Designing a minibinder against a Lactococcus IrrE N-terminal-like protein

The binder covers a patch of beta strands and neighboring loops on the target, an IrrE N-terminal-like domain-containing protein from Lactococcus. Hydrophobic side chains line the middle of the patch, with charged ones around its rim. None of these binders has been made or assayed, so all structures and binding effects are computed.

Target sequence: MHQTLKEIIKDLGIDIVIAYGIGRDGLYLPETDTIFIREGLTDIQMHNVLLHELGHLILKHADTPLSSPCYHMKQESQADDFWIEALAKEYLSKFEGQPEYVDVYKFLSVYQIELNYYDKAKHILTKLMLESFA

Starting binder, 91 residues: NKTLFEHAMIMGNDFVREVRKKYKVKEKHVDDFLSELSRRAGKPGIPQKQVLKDFVDTSFMFAGATGVPEDFVVPLIIKLLDKFIAAVAAQ

Co-folded model of the target and the binder:
């Protein structure tokens, strides 16, 4: 999974660098064309961080601390939508057919996603299942 | 014209100066930061992008060692990266 994600990021011209002093899990700085990642993340945590930062890149977010709190909250919500949707698509692709329902708690557990994302994950999974019936 | 090394050290000194306007930091940590930046930026043939990455990395190590908040450090890093890029492009 994250090997393919690393390849996508590399093809976009973005480096991935471990920053040993960083306190946050990840940070994309366009000035450097680099995603800085905190040391010590598990493979799943690294994957989720890379999806989050890629979401900002694809949606062309400006991630600056000088932005208004409302603008920052909107950008983080949109990035969360992106990486949760990417994981949800991957999760649903593991089924041989169209599942009639999906256990949201199981999805969150598989990808080590915090429970505060339950409502967002439920919405996204429901949306994707409805799209597959179109 | 200034070398990439000279631009890097100007950027590092500007970083320390801006931090010290608001935070008390021990001289040891300043010395460690500038020494490490000098060591990395002084490598022969180093590309500009690598100098920028090394400045970012060493700045985070400094923030971690001193307790200066990342909410202060990140905007300062961005400002100084932009200044560096503009200065190098102008010469």
């Amino acid at each position: 999974m994250h090997q393919t994600l690393k390849e996508i990021i590399k093809d976009l011209g973005i480096d991935i660098v471990i920053a040993y002093g960083i306190g946050r899990d990840g940070l994309y700085l366009p000035e450097t064309d680099t995603i800085f990642i905190r040391e010590g993340l598990t493979d799943i945590q690294m994957h989720n961080v890379l999806l989050h930062e890629l979401g900002h890149l694809i949606l062309k977010h400006a991630d600056t601390p000088l932005s208004s709190p409302c603008y920052h909250m909107k950008q983080e919500s949109q990035a969360d939508d992106f990486w949760i949707e990417a994981l949800a698509k991957e999760y649903l692709s593991k089924f041989e057919g169209q599942p009639e329902y999906v256990d949201v708690y199981k999805f969150l557990s598989v990808y080590q996603i915090e429970l505060n994302y339950y409502d967002k994950a439920k919405h996204i999974l429901t949306k994707l299942m409805l799209e597959s019936f179109a | 014209n200034k070398t990439l090394f000279e631009h890097a050290m100007i950027m590092g000194n500007d970083f320390v100066r801006e931090v010290r306007k608001k935070y008390k930091v021990k001289e040891k940590h300043v010395d460690d930061f500038l020494s490490e930046l000098s060591r990395r930026a002084g490598k022969p043939g180093i590309p500009q992008k690598q100098v920028l990455k090394d400045f970012v990395d060493t700045s985070f190590m400094f923030a971690g060692a001193t307790g200066v908040p990342e909410d202060f450090v990140v905007p300062l890093i961005i400002k100084l990266l932009d200044k560096f890029i503009a200065a190098v492009a102008a010469q």

The starting binder faces the target with helices 3 and 4. Its Val56, Phe60, Val74 and Ile78 cover a hydrophobic surface that includes target Ile22, Leu27, Leu29 and Phe36. Binder Lys49, Lys53 and Glu70 form salt bridges with target Asp33, Asp15 and Arg24, respectively. Each trial modifies the baseline, the best design so far.

Trial 1 combines D57E and E70M, for a predicted loss. In the baseline, binder Asp57 only grazes target Ile18, Ala19 and Tyr20, while Glu70 pairs with Arg24 and hydrogen-bonds to the Gly23 backbone. The variant cannot be placed reliably. Methionine has no carboxylate to make those bonds, a plausible cause, although D57E may contribute.

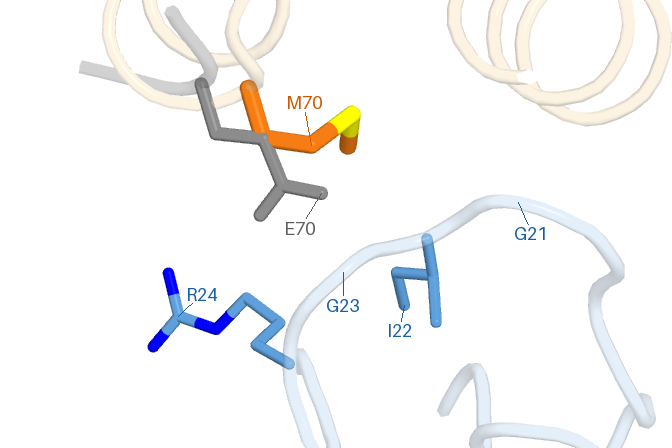
E70M beside target Gly23 and Arg24, with the old side chain gray, the new one orange and target residues blue. Throughout, dashed lines are the polar contacts of just the one model drawn; the description keeps to bonds found in a majority of the models.

Trial 2, M61A, is strongly disfavored by the calculation. Binder Met61, on helix 3, merely brushes target Gly21, yet the alanine variant has no dependable binding position. So slight a contact does not explain the result.

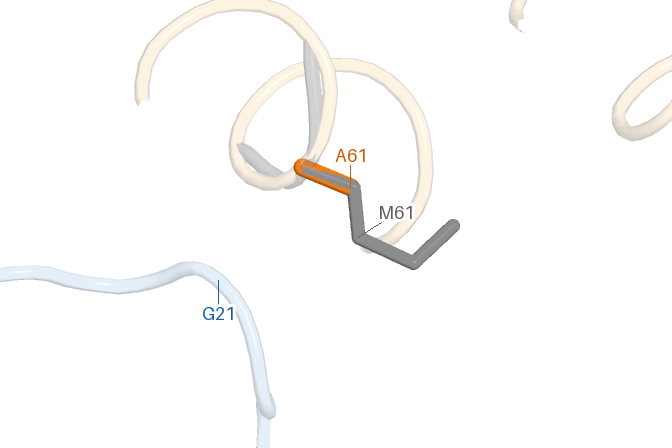
M61A near target Gly21, overlaid on the baseline pose.

Trial 3, E70D, is expected to enhance affinity. The shorter acid on helix 4 keeps the Arg24 salt bridge and Gly23 hydrogen bond, and now also packs against Gly23. Binder Phe60 trades target Gly21 for Ala19, Lys53 reaches Thr32, and Met61 forms a backbone-to-backbone hydrogen bond with Tyr20. Aspartate may let the binder sit closer to this loop. The variant becomes the baseline.

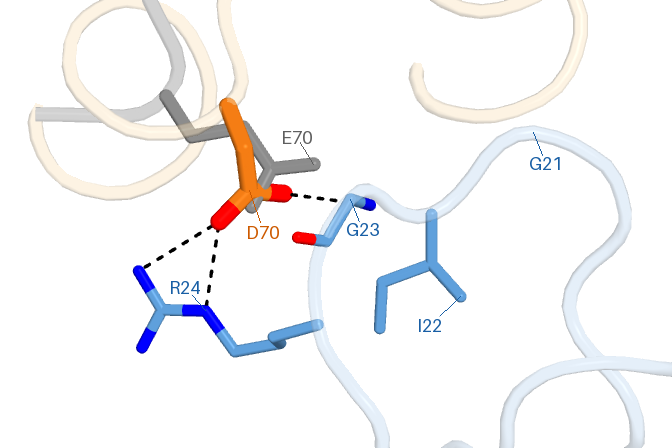
E70D with the target loop from Gly21 to Arg24.

Trial 4 makes I85H and gives a large predicted loss. Binder Ile85, on helix 4, rests against target Glu31, whereas histidine finds no lasting contact. Binder Lys49 and Lys53 also lose touch with Thr32. The flat, polar ring may be a poor substitute for an aliphatic side chain in seating this edge.

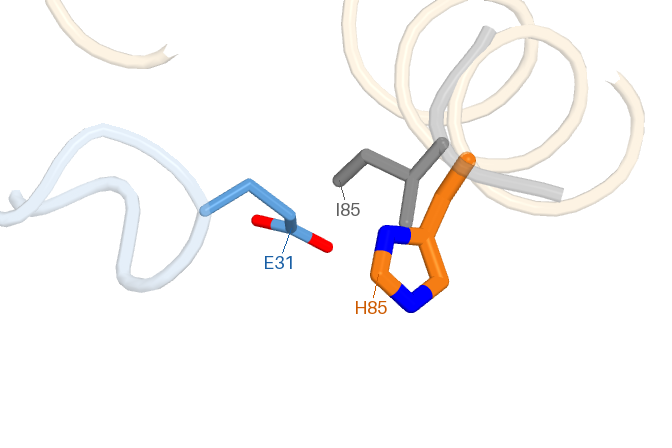
I85H next to target Glu31.

In trial 5, D82R is expected to reduce affinity sharply. Binder Asp82, on helix 4, lies close to target Glu31, a like charge. Arginine could in principle turn repulsion into attraction, but no reliable complex emerges, and the contacts do not say why.

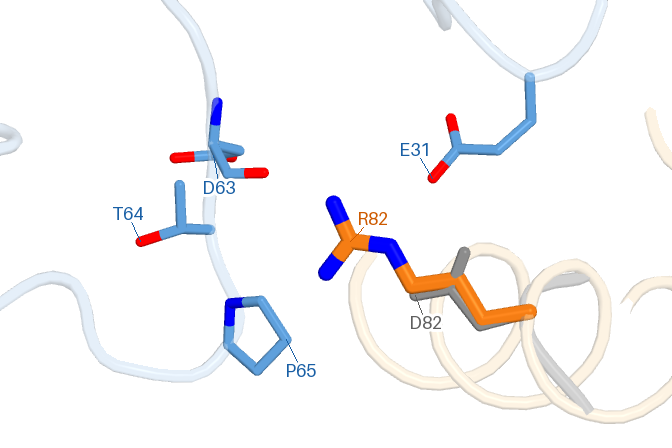
D82R near target Glu31, Asp63, Thr64 and Pro65, overlaid on the baseline pose.

Trial 6 brings together K49Y, G64Q and V74Q, which the calculation strongly disfavors. Binder Lys49 lies against target Thr32, Gly64 skims Gly21, and Val74 packs against Arg24 and Leu27. The variant's placement is uncertain. It removes a positive charge near an acidic rim, adds bulk beside a loop and makes a hydrophobic contact polar, and any of these could be responsible.

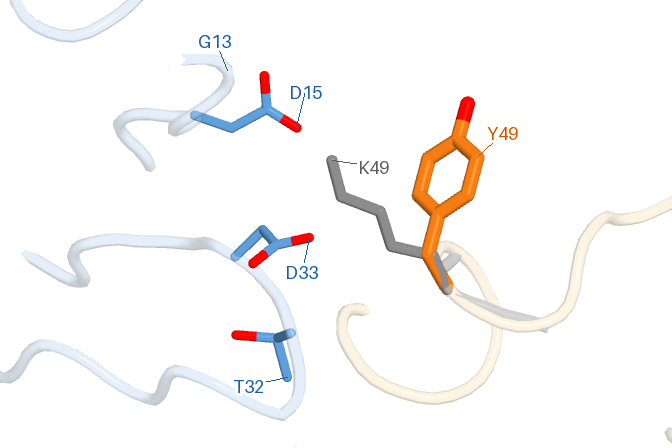
K49Y near target Asp15, Thr32 and Asp33, overlaid on the baseline pose.

For trial 7, L52R, the result is a large predicted loss. Binder Leu52, on helix 3, only lightly contacts target Glu31 and Thr32. Arginine adds a hydrogen bond to the Glu31 backbone, but binder Lys49 loses its packing against Thr32. Replacing the leucine may unsettle this corner by more than the new bond repays.

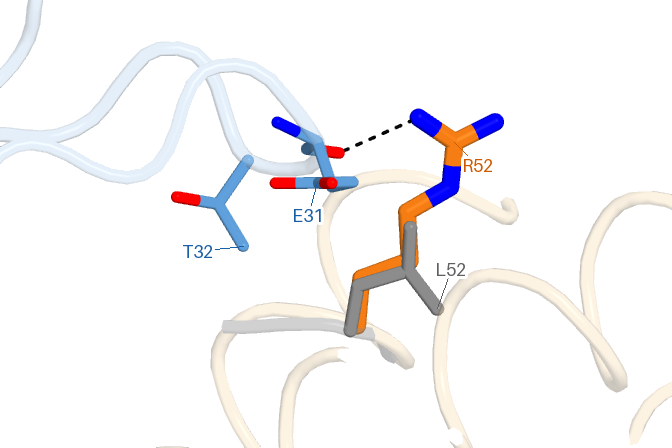
L52R beside target Glu31 and Thr32.

Trial 8 pairs M61A with D82R and is strongly disfavored by the calculation. Binder Met61 bonds to target Tyr20 through its backbone, which alanine could also do, and Asp82 still faces Glu31. As with each change alone, no trustworthy pose results, and the contacts leave this unexplained.

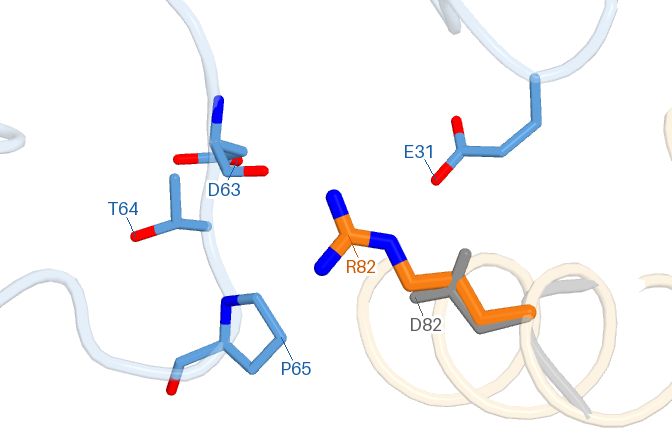
D82R near target Glu31 and Asp63 to Pro65, overlaid on the baseline pose.

Trial 9, F60A with M61E, is expected to reduce affinity greatly. Binder Phe60 spans target Ala19, Ile22 and Leu27, next to the backbone bond between Met61 and Tyr20. The variant has no well-defined position on the target. Losing the ring probably leaves a hydrophobic gap, though its effect cannot be separated from that of the added charge.

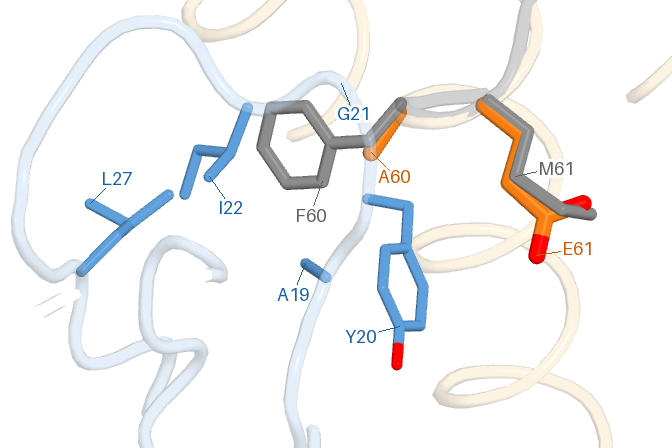
F60A and M61E by target Ala19, Tyr20, Ile22 and Leu27, overlaid on the baseline pose.

Trial 10 combines P47S and M61A, for a predicted gain. Binder position 47, in a loop, has no steady target contact as either proline or serine, and Ala61 keeps the backbone bond to target Tyr20. The contacts do not explain the gain. Given trials 2 and 8, the effect of M61A appears to depend on the surrounding sequence. Both changes enter the baseline.

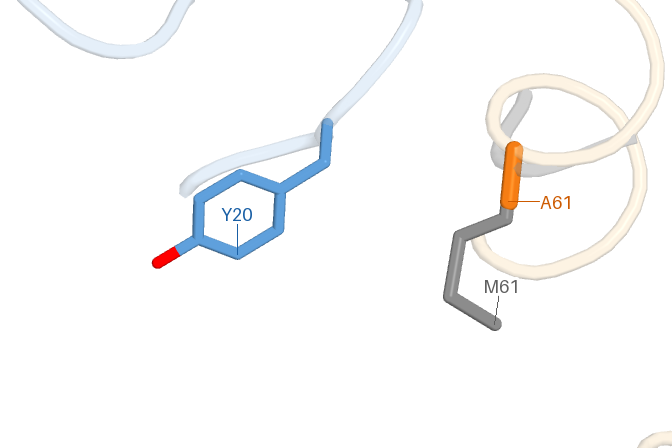
M61A beside target Tyr20.

With L52F, V56S and V74I, trial 11 produces a large predicted loss. Binder Leu52 sits at the margin by target Glu31 and Thr32, Val56 covers Leu29 and Phe36, and Val74 meets Arg24 and Leu27. No convincing complex is found. Serine is a poor match for a hydrophobic surface, and the two larger side chains may cause crowding, but their roles are not separated.

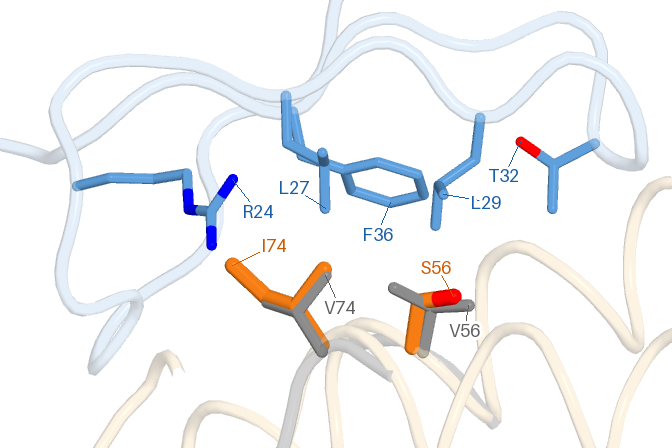
V56S and V74I facing target Arg24, Leu27, Leu29 and Phe36, overlaid on the baseline pose.

Trial 12 makes E18Y and D70E, and the calculation strongly disfavors the pair. Binder Glu18, on helix 1, has no persistent target contact, while Asp70 engages Gly23 and Arg24. The variant cannot be positioned with confidence. A preference for the shorter acid would agree with trial 3, although E18Y could also affect the binder's fold.

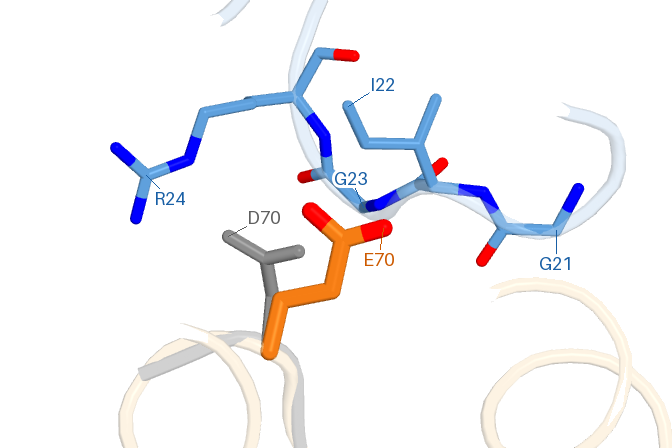
D70E by target Gly23 and Arg24, overlaid on the baseline pose.

In trial 13, L52I, D82S and I85L together are expected to reduce affinity substantially. All three binder positions border target Glu31: Leu52 grazes it, Asp82 brings a like charge near it, and Ile85 packs against it. Despite removing that charge, the variant has no reliable pose. Side-chain shape may matter here, but no single change can be blamed.

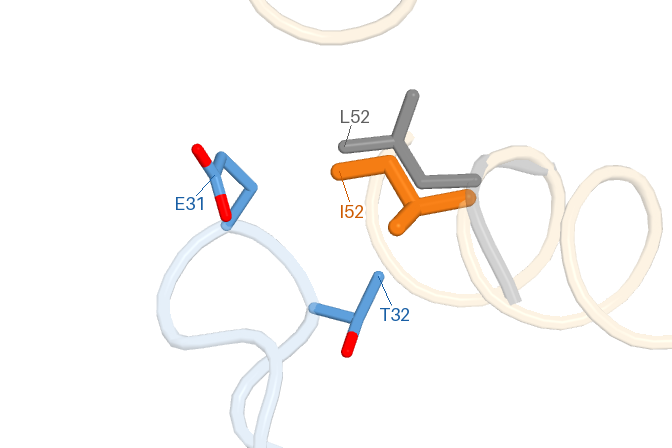
L52I near target Glu31 and Thr32, overlaid on the baseline pose.

Trial 14 introduces A63L, V74Y and I77L, with a large predicted loss. Binder Ala63 and Ile77 make only glancing contact with target Gly21 and Leu29, respectively, and Val74 fits against Arg24 and Leu27. The new arrangement is uncertain. Extra bulk at 63 or 74 may hold the helices off the target, which would fit the other trials that enlarge Val74.

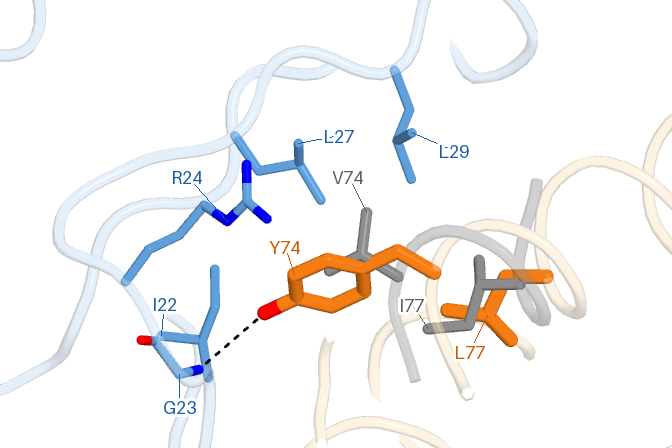
V74Y and I77L with target Ile22, Arg24, Leu27 and Leu29.

Trial 15, combining D57L, L80Q and D82R, is favored by the calculation. Where binder Asp57 hardly met the target, Leu57 packs against Ala19 and Phe36, extending the hydrophobic contact. Arg82 replaces the like-charge encounter with packing and a salt bridge to target Glu31, and Lys53 gains contact with Thr34. Position 80 has no steady target contact before or after. Since D82R fares badly in trials 5 and 8, its salt bridge may need support from other changes. All three are carried forward.

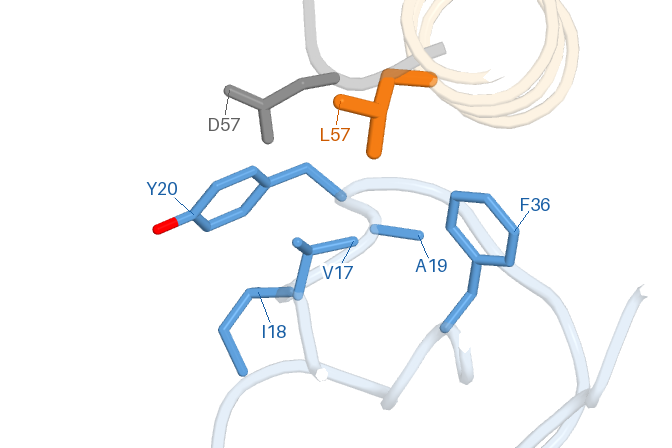
D57L with target Val17, Ile18, Ala19, Tyr20 and Phe36.

Trial 16 makes K53Q, F60K and D70W, and a large loss is predicted. Binder Lys53 pairs with target Asp15 and lies against Thr32 and Thr34, Phe60 covers Ala19, Ile22 and Leu27, and Asp70 holds Gly23 and Arg24. No dependable pose remains. Giving up both salt bridges while putting a charge on the hydrophobic patch is a likely explanation.

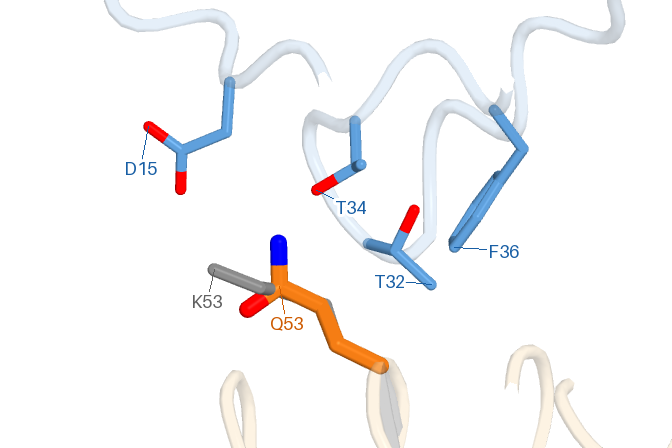
K53Q near target Asp15, Thr32, Thr34 and Phe36, overlaid on the baseline pose.

The best design comes from trial 15 and carries P47S, D57L, M61A, E70D, L80Q and D82R. Its interface is modelled with confidence, and it shows a large predicted gain over the start.

Final binder sequence: NKTLFEHAMIMGNDFVREVRKKYKVKEKHVDDFLSELSRRAGKPGISQKQVLKDFVLTSFAFAGATGVPDDFVVPLIIKQLRKFIAAVAAQ

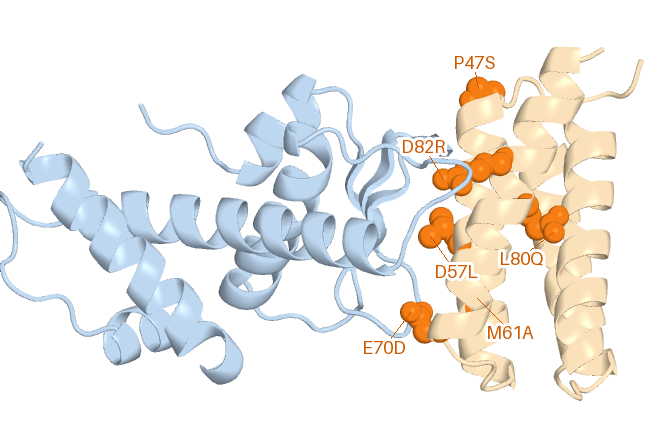
The final complex, with the target pale blue, the binder pale orange and side chains that differ from the start as orange spheres.

For this target, the predictions favor a hydrophobic center: binder Val56, Leu57 and Ile78 over target Ala19, Leu29 and Phe36, an aromatic Phe60 against Ile22 and Leu27, and a compact Val74 beside Leu27. At the loop, they favor a short acid at binder position 70 for target Gly23 and Arg24, alongside a backbone bond from position 61 to Tyr20.

Along the acidic rim, the favored design sets binder Lys49 against target Asp33, Lys53 against Asp15 and Arg82 against Glu31, with Leu81 and Ile85 also packing on Glu31. Arg82 and Ala61 are favored only in combination with other changes. The predictions argue against replacing binder Leu52 or Ile85, enlarging positions 70 or 74, and making positions 56, 60 or 74 polar, though much of that evidence comes from trials with several changes at once.